# Shaping a nanobody against a flavin-dependent oxidoreductase

The target is an LLM class flavin-dependent oxidoreductase from Actinomycetes: MKDVVTVPGSAQRPRLPITVGGQSPTLVRVAAELADAWNTHGPPGASDTEVLVITAEQNERLDRLAEAAGRDPASVRRSYTVFGPWDPRTGRHTYEEIFERFLAAGVSEFVLDWPGEAHLEEFERVAREVIPPPRTG

The starting binder is a nanobody: QVQLQESGGGLVQPGGSLRLSCAASGFTVSLYNMRWYRQAPGEEREFVAFISGGDIGTNYADSVKGRFTISRDNGKNTLYLQMNSLKPEDTAVYFCVARRGNLPSSWGQGTQVTVSS

Computed backbone of the complex, before any changes:
């Protein structure tokens, strides 16, 4: 996966959120010290088990680096883009399993592809039953 | 509401052992990323040990590797830190910390460990 950095658009506005994407140890450290979010979809070519273990290790390291920088680790959002071996359309993993396993790995938000028609019914079920409605308060 | 209560601290001689407990309420401990930190007077908090939710992995500070073991008992919803071969340098207040998703980290109040003759 290619490293990605998002920066604020103007120095005259309140600071906009910064999201850092990538696998390198340097990008993880930068995310821990300076960013509002870190995004991953796992290392290229990895098995489903490897993606989970590596993501957990990277999040653990990010947590420690954030604490060392004086930040609550929760102040850096951990985004997982559901892709590749964990894509529920392969039939190997349900959305519920993905959410549970990657939350345990330290992920705090998920980016999901819009499913094809064959998978739309399951996606709509998950949106109704698993993902709570937006908060109004 | 997430609540953490540490216990098991005390006074122990060098070379001794203690087991710290962190009883959790308001959440299932096996689903959370759990840590032990420690803080000696006048010093910054220091990472000690980590266990992931779902038993994906553990990690330890170099200063405690081989001497300390983090674990949990899901039936009791409790996190543990087994501390062996204790040294005076291990003297500190020990805190457990829980984190999951976008929730803020939850900290216990701490338990004192004193290693002294």
């Amino acid at each position: 996966m290619k490293d990605v950095v998002t920066v604020p658009g103007s120095a005259q506005r309140p600071r906009l959120p910064i999201t850092v994407g990538g696998q390198s140890p340097t990008l993880v450290r930068v995310a821990a010290e300076l960013a509002d979010a870190w995004n991953t979809h796992g290392p290229p070519g990895a098995s489903d088990t490897e993606v989970l273990v590596i993501t957990a290790e990277q999040n653990e390291r990010l947590d420690r680096l954030a604490e060392a920088a004086g930040r609550d680790p929760a102040s850096v959002r951990r985004s997982y883009t559901v892709f590749g071996p964990w894509d529920p359309r392969t039939g190997r993993h349900t959305y519920e399993e993905i959410f549970e396993r990657f939350l345990a790995a330290g992920v705090s938000e998920f980016v999901l592809d819009w499913p094809g028609e064959a998978h739309l019914e399951e996606f709509e079920r998950v949106a109704r039953e698993v993902i709570p409605p937006p908060r109004t308060g | 509401q997430v609540q953490l209560q540490e216990s098991g601290g005390g006074l122990v001689q060098p070379g001794g052992s203690l087991r710290l407990s962190c009883a959790a309420s308001g959440f299932t401990v096996s689903l959370y990323n759990m840590r032990w930190y420690r803080q000696a007077p006048g010093e910054e908090r220091e990472f000690v040990a980590f266990i992931s939710g779902g038993d994906i992995g553990t990690n330890y500070a170099d200063s405690v590797k081989g001497r300390f073991t983090i674990s949990r008992d899901n039936g009791k919803n409790t996190l543990y830190l087994q501390m062996n071969s204790l040294k005076p340098e291990d003297t500190a207040v020990y805190f457990c910390v829980a984190r999951r998703g976008n929730l803020p980290s939850s900290w216990g109040q701490g338990t004192q460990v004193t290693v002294s003759s």

Numbering is sequential along each chain, with no antibody scheme. The site centres on a target helix that runs from nonpolar Leu52, Val53 and Ala56 to charged Glu60, Asp63, Arg64 and Glu67. Beside it, another target helix presents Leu103, Ala104 and Ala105.

All structures and effects here are computed predictions, and real binding may differ. Each variant is built on and compared with the parent, the best design so far.

## The rim and the charged helix

The first variant combines V29I, Y32W and R100Y. Binder Val29 and Tyr32, in CDR1, make no steady contact, while Arg100, in CDR3, rests on target Leu103. For predicted binding, the trio is inconsequential, and the parent stays. Tyr100 lies against target Pro134, Trp32 grazes it, and binder Asn102 gains a hydrogen bond to target Ser108, without evident net benefit.

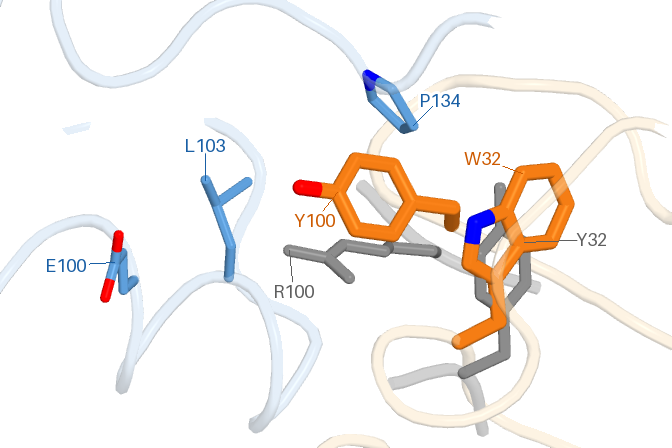
R100Y and Y32W, with old side chains gray, new ones orange, and target Glu100, Leu103 and Pro134 blue. In every panel, a dashed line is a polar contact in that particular model; the description keeps to bonds found in a majority of the models.

Next come N59Y, R100W and P104L. In CDR2, binder Asn59 hydrogen-bonds to target Glu60; in CDR3, Arg100 meets target Leu103 and Pro104 brushes target Asp72 and Ala74. The swaps severely compromise predicted affinity and are dropped. No reliable binding geometry emerges. Tyrosine may be too long to preserve the Glu60 bond, though any of the three could be responsible.

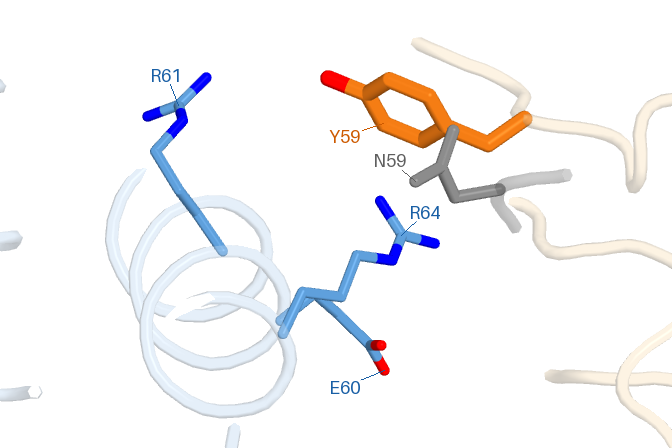
N59Y with target Glu60, Arg61 and Arg64.

R35V replaces a CDR1 arginine that forms a salt bridge with target Asp63. This variant is predicted to be strongly affinity-lowering and is discarded. The nanobody can no longer be placed with confidence, which suggests that this acidic stretch needs a long, positive partner.

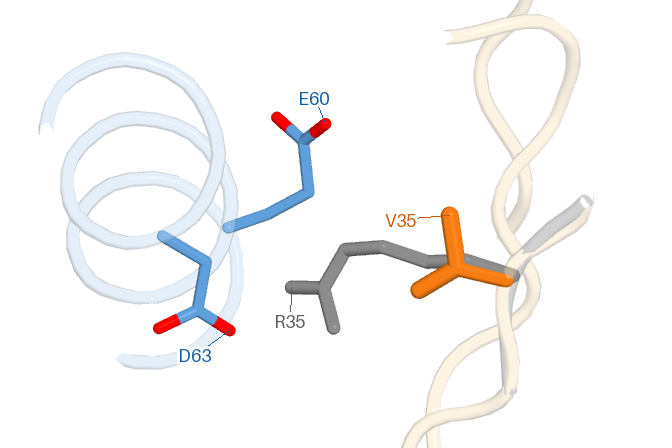
R35V overlaid on the parent's pose, with target Glu60 and Asp63.

R99V alters a CDR3 arginine that also pairs with target Asp63, touches Pro73 and lies near the like charge of target Arg78. Here modelled binding suffers greatly, so the parent stands. The pose becomes uncertain. Lost contacts are only one possibility, since valine, branched close to the backbone, may also suit the loop poorly.

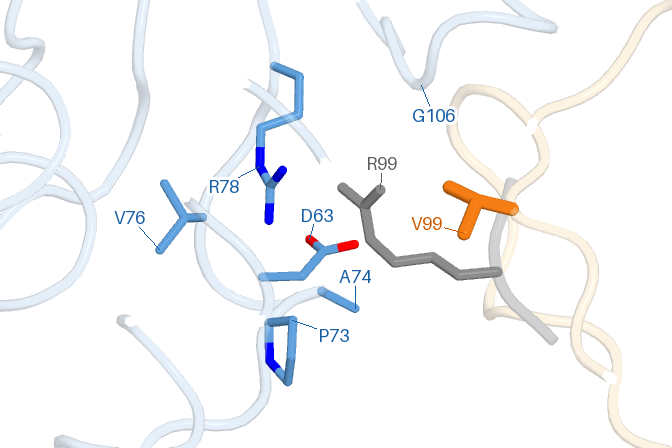
R99V with target Asp63, Pro73, Ala74, Val76, Arg78 and Gly106.

## Around CDR2

N33D, I56L and L103Y arrive together. Binder Ile56 nestles among target Leu52, Val53, Ala56, Ala104 and Ala105. Binder Asn33 skims target residues 103 to 106, and the binder's own Leu103 grazes target Ala74. So edited, the nanobody is expected to bind far less strongly, and the swaps are dropped. Without a dependable pose the cause is unclear, but leucine may fit the patch badly, or aspartate may put charge too near backbone carbonyls.

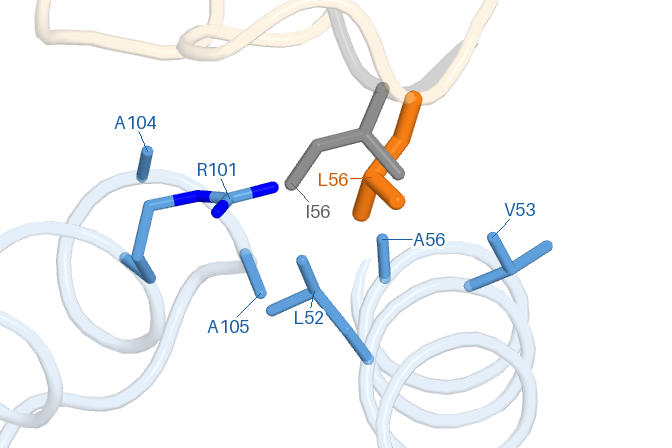
I56L overlaid on the parent's pose, with target Leu52, Val53, Ala56, Arg101, Ala104 and Ala105.

G57V changes a CDR2 glycine that has no steady contact. With it, the modelled complex seems far more tightly bound, and this variant becomes the parent. Val57 settles against target Ala56 and Glu57. Binder Gly53 gains a backbone-to-backbone hydrogen bond with target Ala104, and Arg35 adds a salt bridge to target Glu60, while Arg99 trades target Asp63 and Pro73 for Ala74. Valine probably both covers helix surface and steadies a flexible loop.

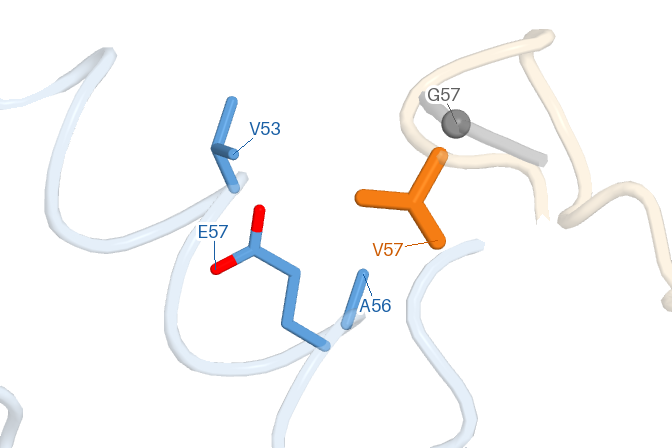
G57V with target Val53, Ala56 and Glu57.

R35H, F50I and N59A all change binder residues around target Glu60: Arg35 pairs with it and Asp63, Phe50 leans on it, and Asn59 hydrogen-bonds to it. For predicted binding, the set is very harmful, and it is rejected. No trustworthy pose remains, plausibly because the smaller side chains leave the glutamate without its partners.

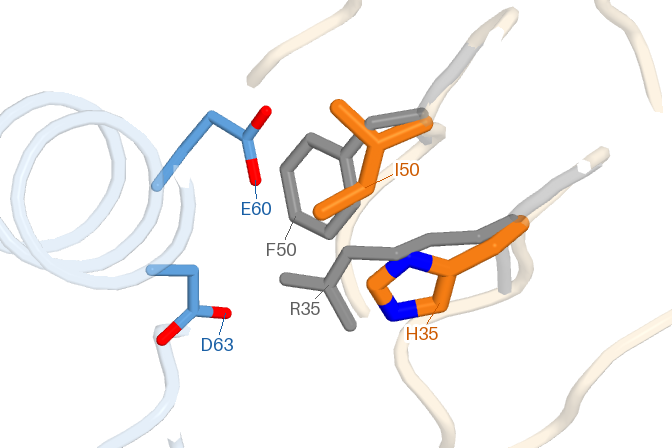
R35H and F50I overlaid on the parent's pose, with target Glu60 and Asp63.

The next variant pairs G54L with R100Y. Binder Gly54 only grazes target Ala104, and Arg100 rests on target Leu103. The pair boosts predicted affinity and is carried forward. Leu54 lies against target Arg101 and Ala104, whereas Tyr100 just brushes target Leu103. The new leucine packing is a plausible cause, though neither swap is tested alone.

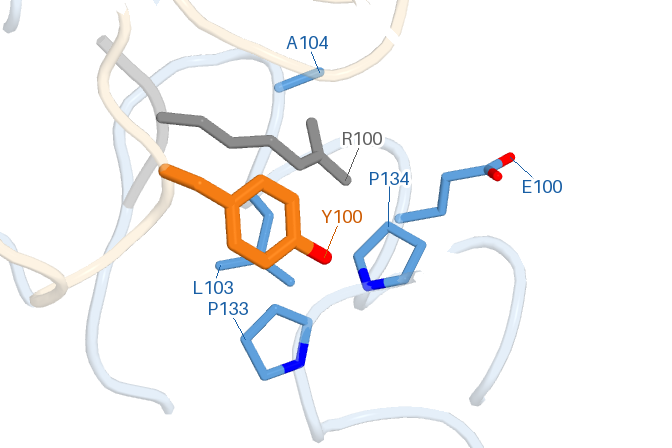
R100Y with target Glu100, Leu103, Ala104, Pro133 and Pro134.

## The second helix and the flanking loops

N33Q lengthens a CDR1 residue in light contact with target Leu103, Ala104 and Gly106. The variant is predicted to be affinity-preserving and is not kept. Gln33 reaches the backbone of target Ala104 with a hydrogen bond, which may only repay the cost of displacing water.

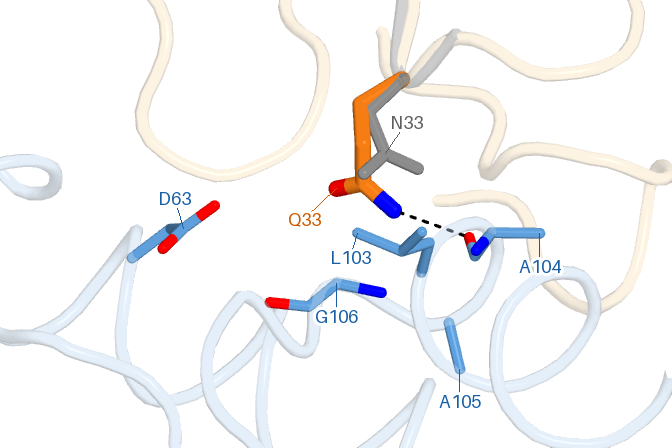
N33Q with target Asp63, Leu103, Ala104, Ala105 and Gly106.

S52V and Y100F alter two light contacts, binder Ser52 with target Ala104 and binder Tyr100 with target Leu103. Computed binding suffers badly, and the parent stays. The complex has no reliable geometry to inspect. Both swaps remove a hydroxyl, and valine might crowd CDR2, but the old contacts do not explain so large a loss.

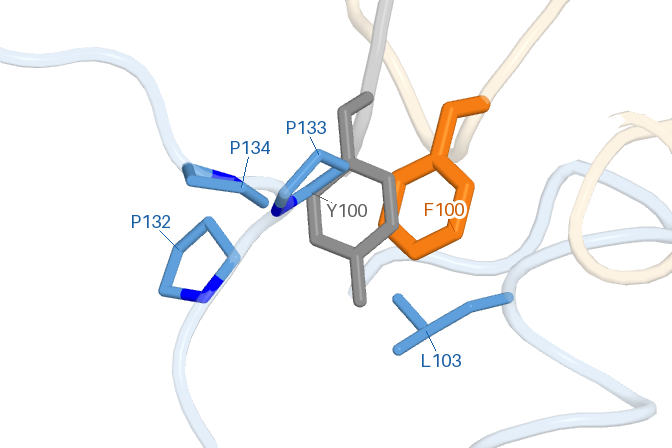
Y100F with target Leu103, Pro132, Pro133 and Pro134.

L103R puts a charge at a CDR3 position with no steady contact in this parent. The edited binder is expected to bind about as strongly, so leucine stays. Arg103 finds no lasting partner either, which probably explains the indifference.

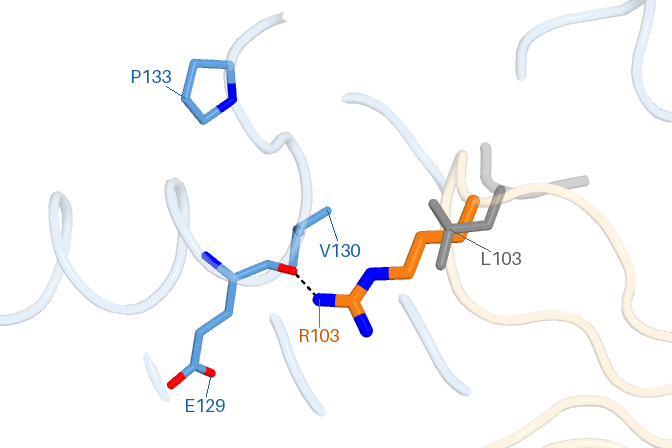
Binder swap L103R with target Glu129, Val130 and Pro133.

G26E, F50H and R99H span all three CDRs. Binder Gly26 has no steady contact, Phe50 leans on target Glu60, and Arg99 on target Ala74. With these swaps, the modelled complex seems more loosely bound, and they are dropped. Yet His50 keeps target Glu60, His99 touches target Pro73 and Ala74, and Glu26 reaches target Thr136. Binder Asn33 and Ser105 even gain hydrogen bonds, so the contacts do not account for the decline.

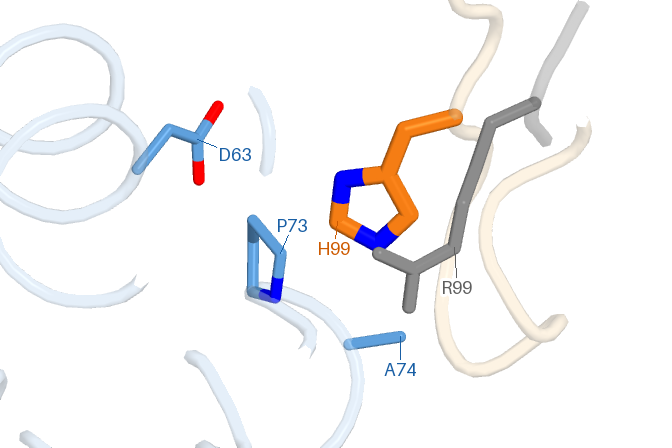
R99H with target Asp63, Pro73 and Ala74.

V29I, S30R and N33Q all lie in CDR1. Val29 and Ser30 have no steady partners, and Asn33 skims target Leu103, Ala104 and Gly106. For predicted binding, the combination is beneficial, and it becomes the parent. Arg30 forms a salt bridge with target Glu100, Gln33 bonds to the backbone of target Ala104, and binder Arg99 returns to target Asp63. Ile29 makes no steady contact and N33Q alone changes little, so the Arg30 bridge is the likeliest contributor, although the swaps may cooperate.

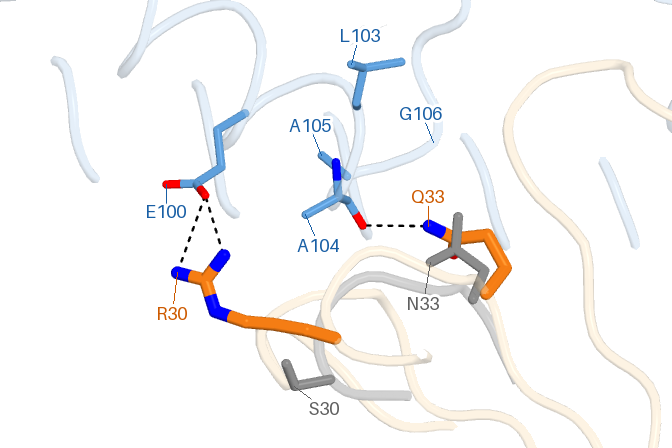
N33Q and S30R with target Glu100, Leu103, Ala104, Ala105 and Gly106.

## Across both helices

F50Y, S52D and I56V rework CDR2. Phe50 touches target Glu60, Ser52 grazes target Ala104, and Ile56 spans the nonpolar patch between the helices. The swaps compromise predicted affinity and are not kept. Tyr50 still meets Glu60 and Asp52 makes only light contact, but Val56 retains just target Val53. Binder Leu31 and Leu54 gain some packing, perhaps too little to offset an underfilled patch with a charge beside it.

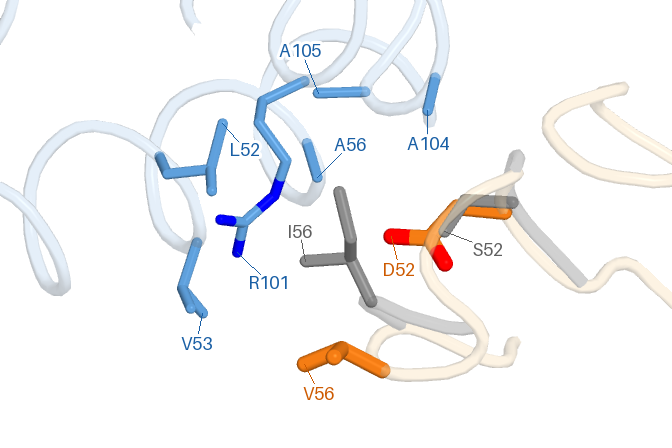
I56V and S52D with target Leu52, Val53, Ala56, Arg101, Ala104 and Ala105.

R99L replaces the binder arginine that pairs with target Asp63 near target Arg78. This variant is computed to be affinity-preserving, and the parent stays. Leu99 has no steady contact, and its neighbours adjust: binder Arg35 trades target Glu60 for Glu67, Gln33 loses its hydrogen bond, and Asn102 bonds to the backbone of target Val76. The Arg99 bridge thus appears dispensable here, perhaps because repulsion from Arg78 offsets it. The earlier loss with valine may reflect its shape or its different parent.

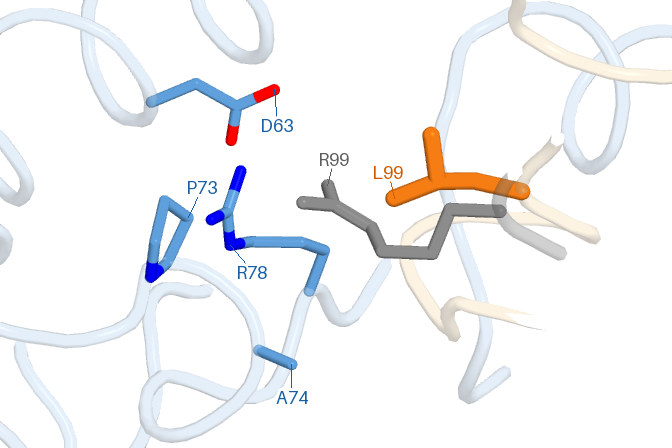
R99L with target Asp63, Pro73, Ala74 and Arg78.

L54N and Y100R make two binder positions more polar. Leu54 lies on target Arg101 and Ala104, and Tyr100 now on target Leu103 and Pro132. Predicted binding suffers greatly, and the pair is rejected. Asn54 keeps only Ala104, and Arg100 scarcely reaches Leu103. Binder Gln33 loses its hydrogen bond, and Ile56 slips off target Leu52 and Ala56. Nonpolar packing at these edges probably helps seat the centre.

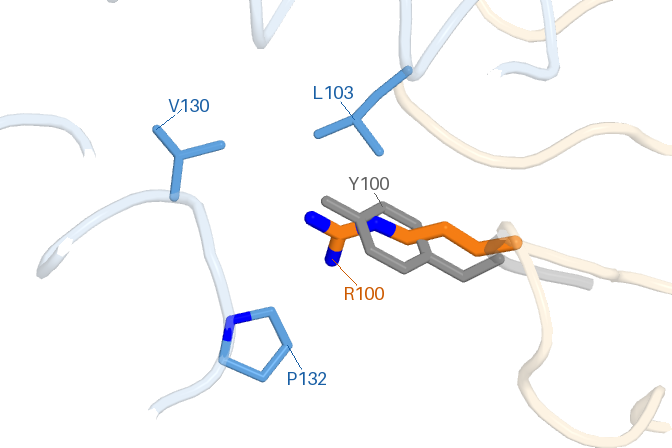
Y100R with target Leu103, Val130 and Pro132.

## The whole interface

The best design carries V29I, S30R, N33Q, G54L, G57V and R100Y, and is predicted to bind far better than the start, with a confidently modelled interface: QVQLQESGGGLVQPGGSLRLSCAASGFTIRLYQMRWYRQAPGEEREFVAFISGLDIVTNYADSVKGRFTISRDNGKNTLYLQMNSLKPEDTAVYFCVARYGNLPSSWGQGTQVTVSS

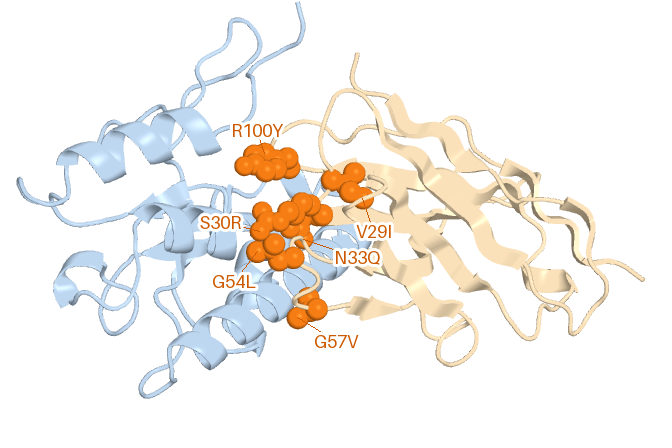
The final complex, with the target pale blue, the binder pale orange and side chains that differ from the start as orange spheres.

The predictions favor a nonpolar CDR2 surface across both target helices: Leu54, Ile56 and Val57, the only one of these with a benefit shown in isolation. At the acidic stretch, they favor binder Arg35 reaching target Glu60 and Asp63, supported by aromatic Phe50 and hydrogen-bonding Asn59, while framework Tyr37 and Phe47 cover target Glu67 and Arg64. At the rim, on evidence from combined swaps, they favor a positive residue at binder position 30 facing target Glu100, and tyrosine at position 100 over target Leu103 and Pro132.

They disfavor shortening binder Arg35 and placing valine at 99, although leucine there is tolerated in a later parent. They also disfavor combinations that disturb binder Phe50, Ser52, Ile56 or Asn59, or that make positions 54 and 100 more polar.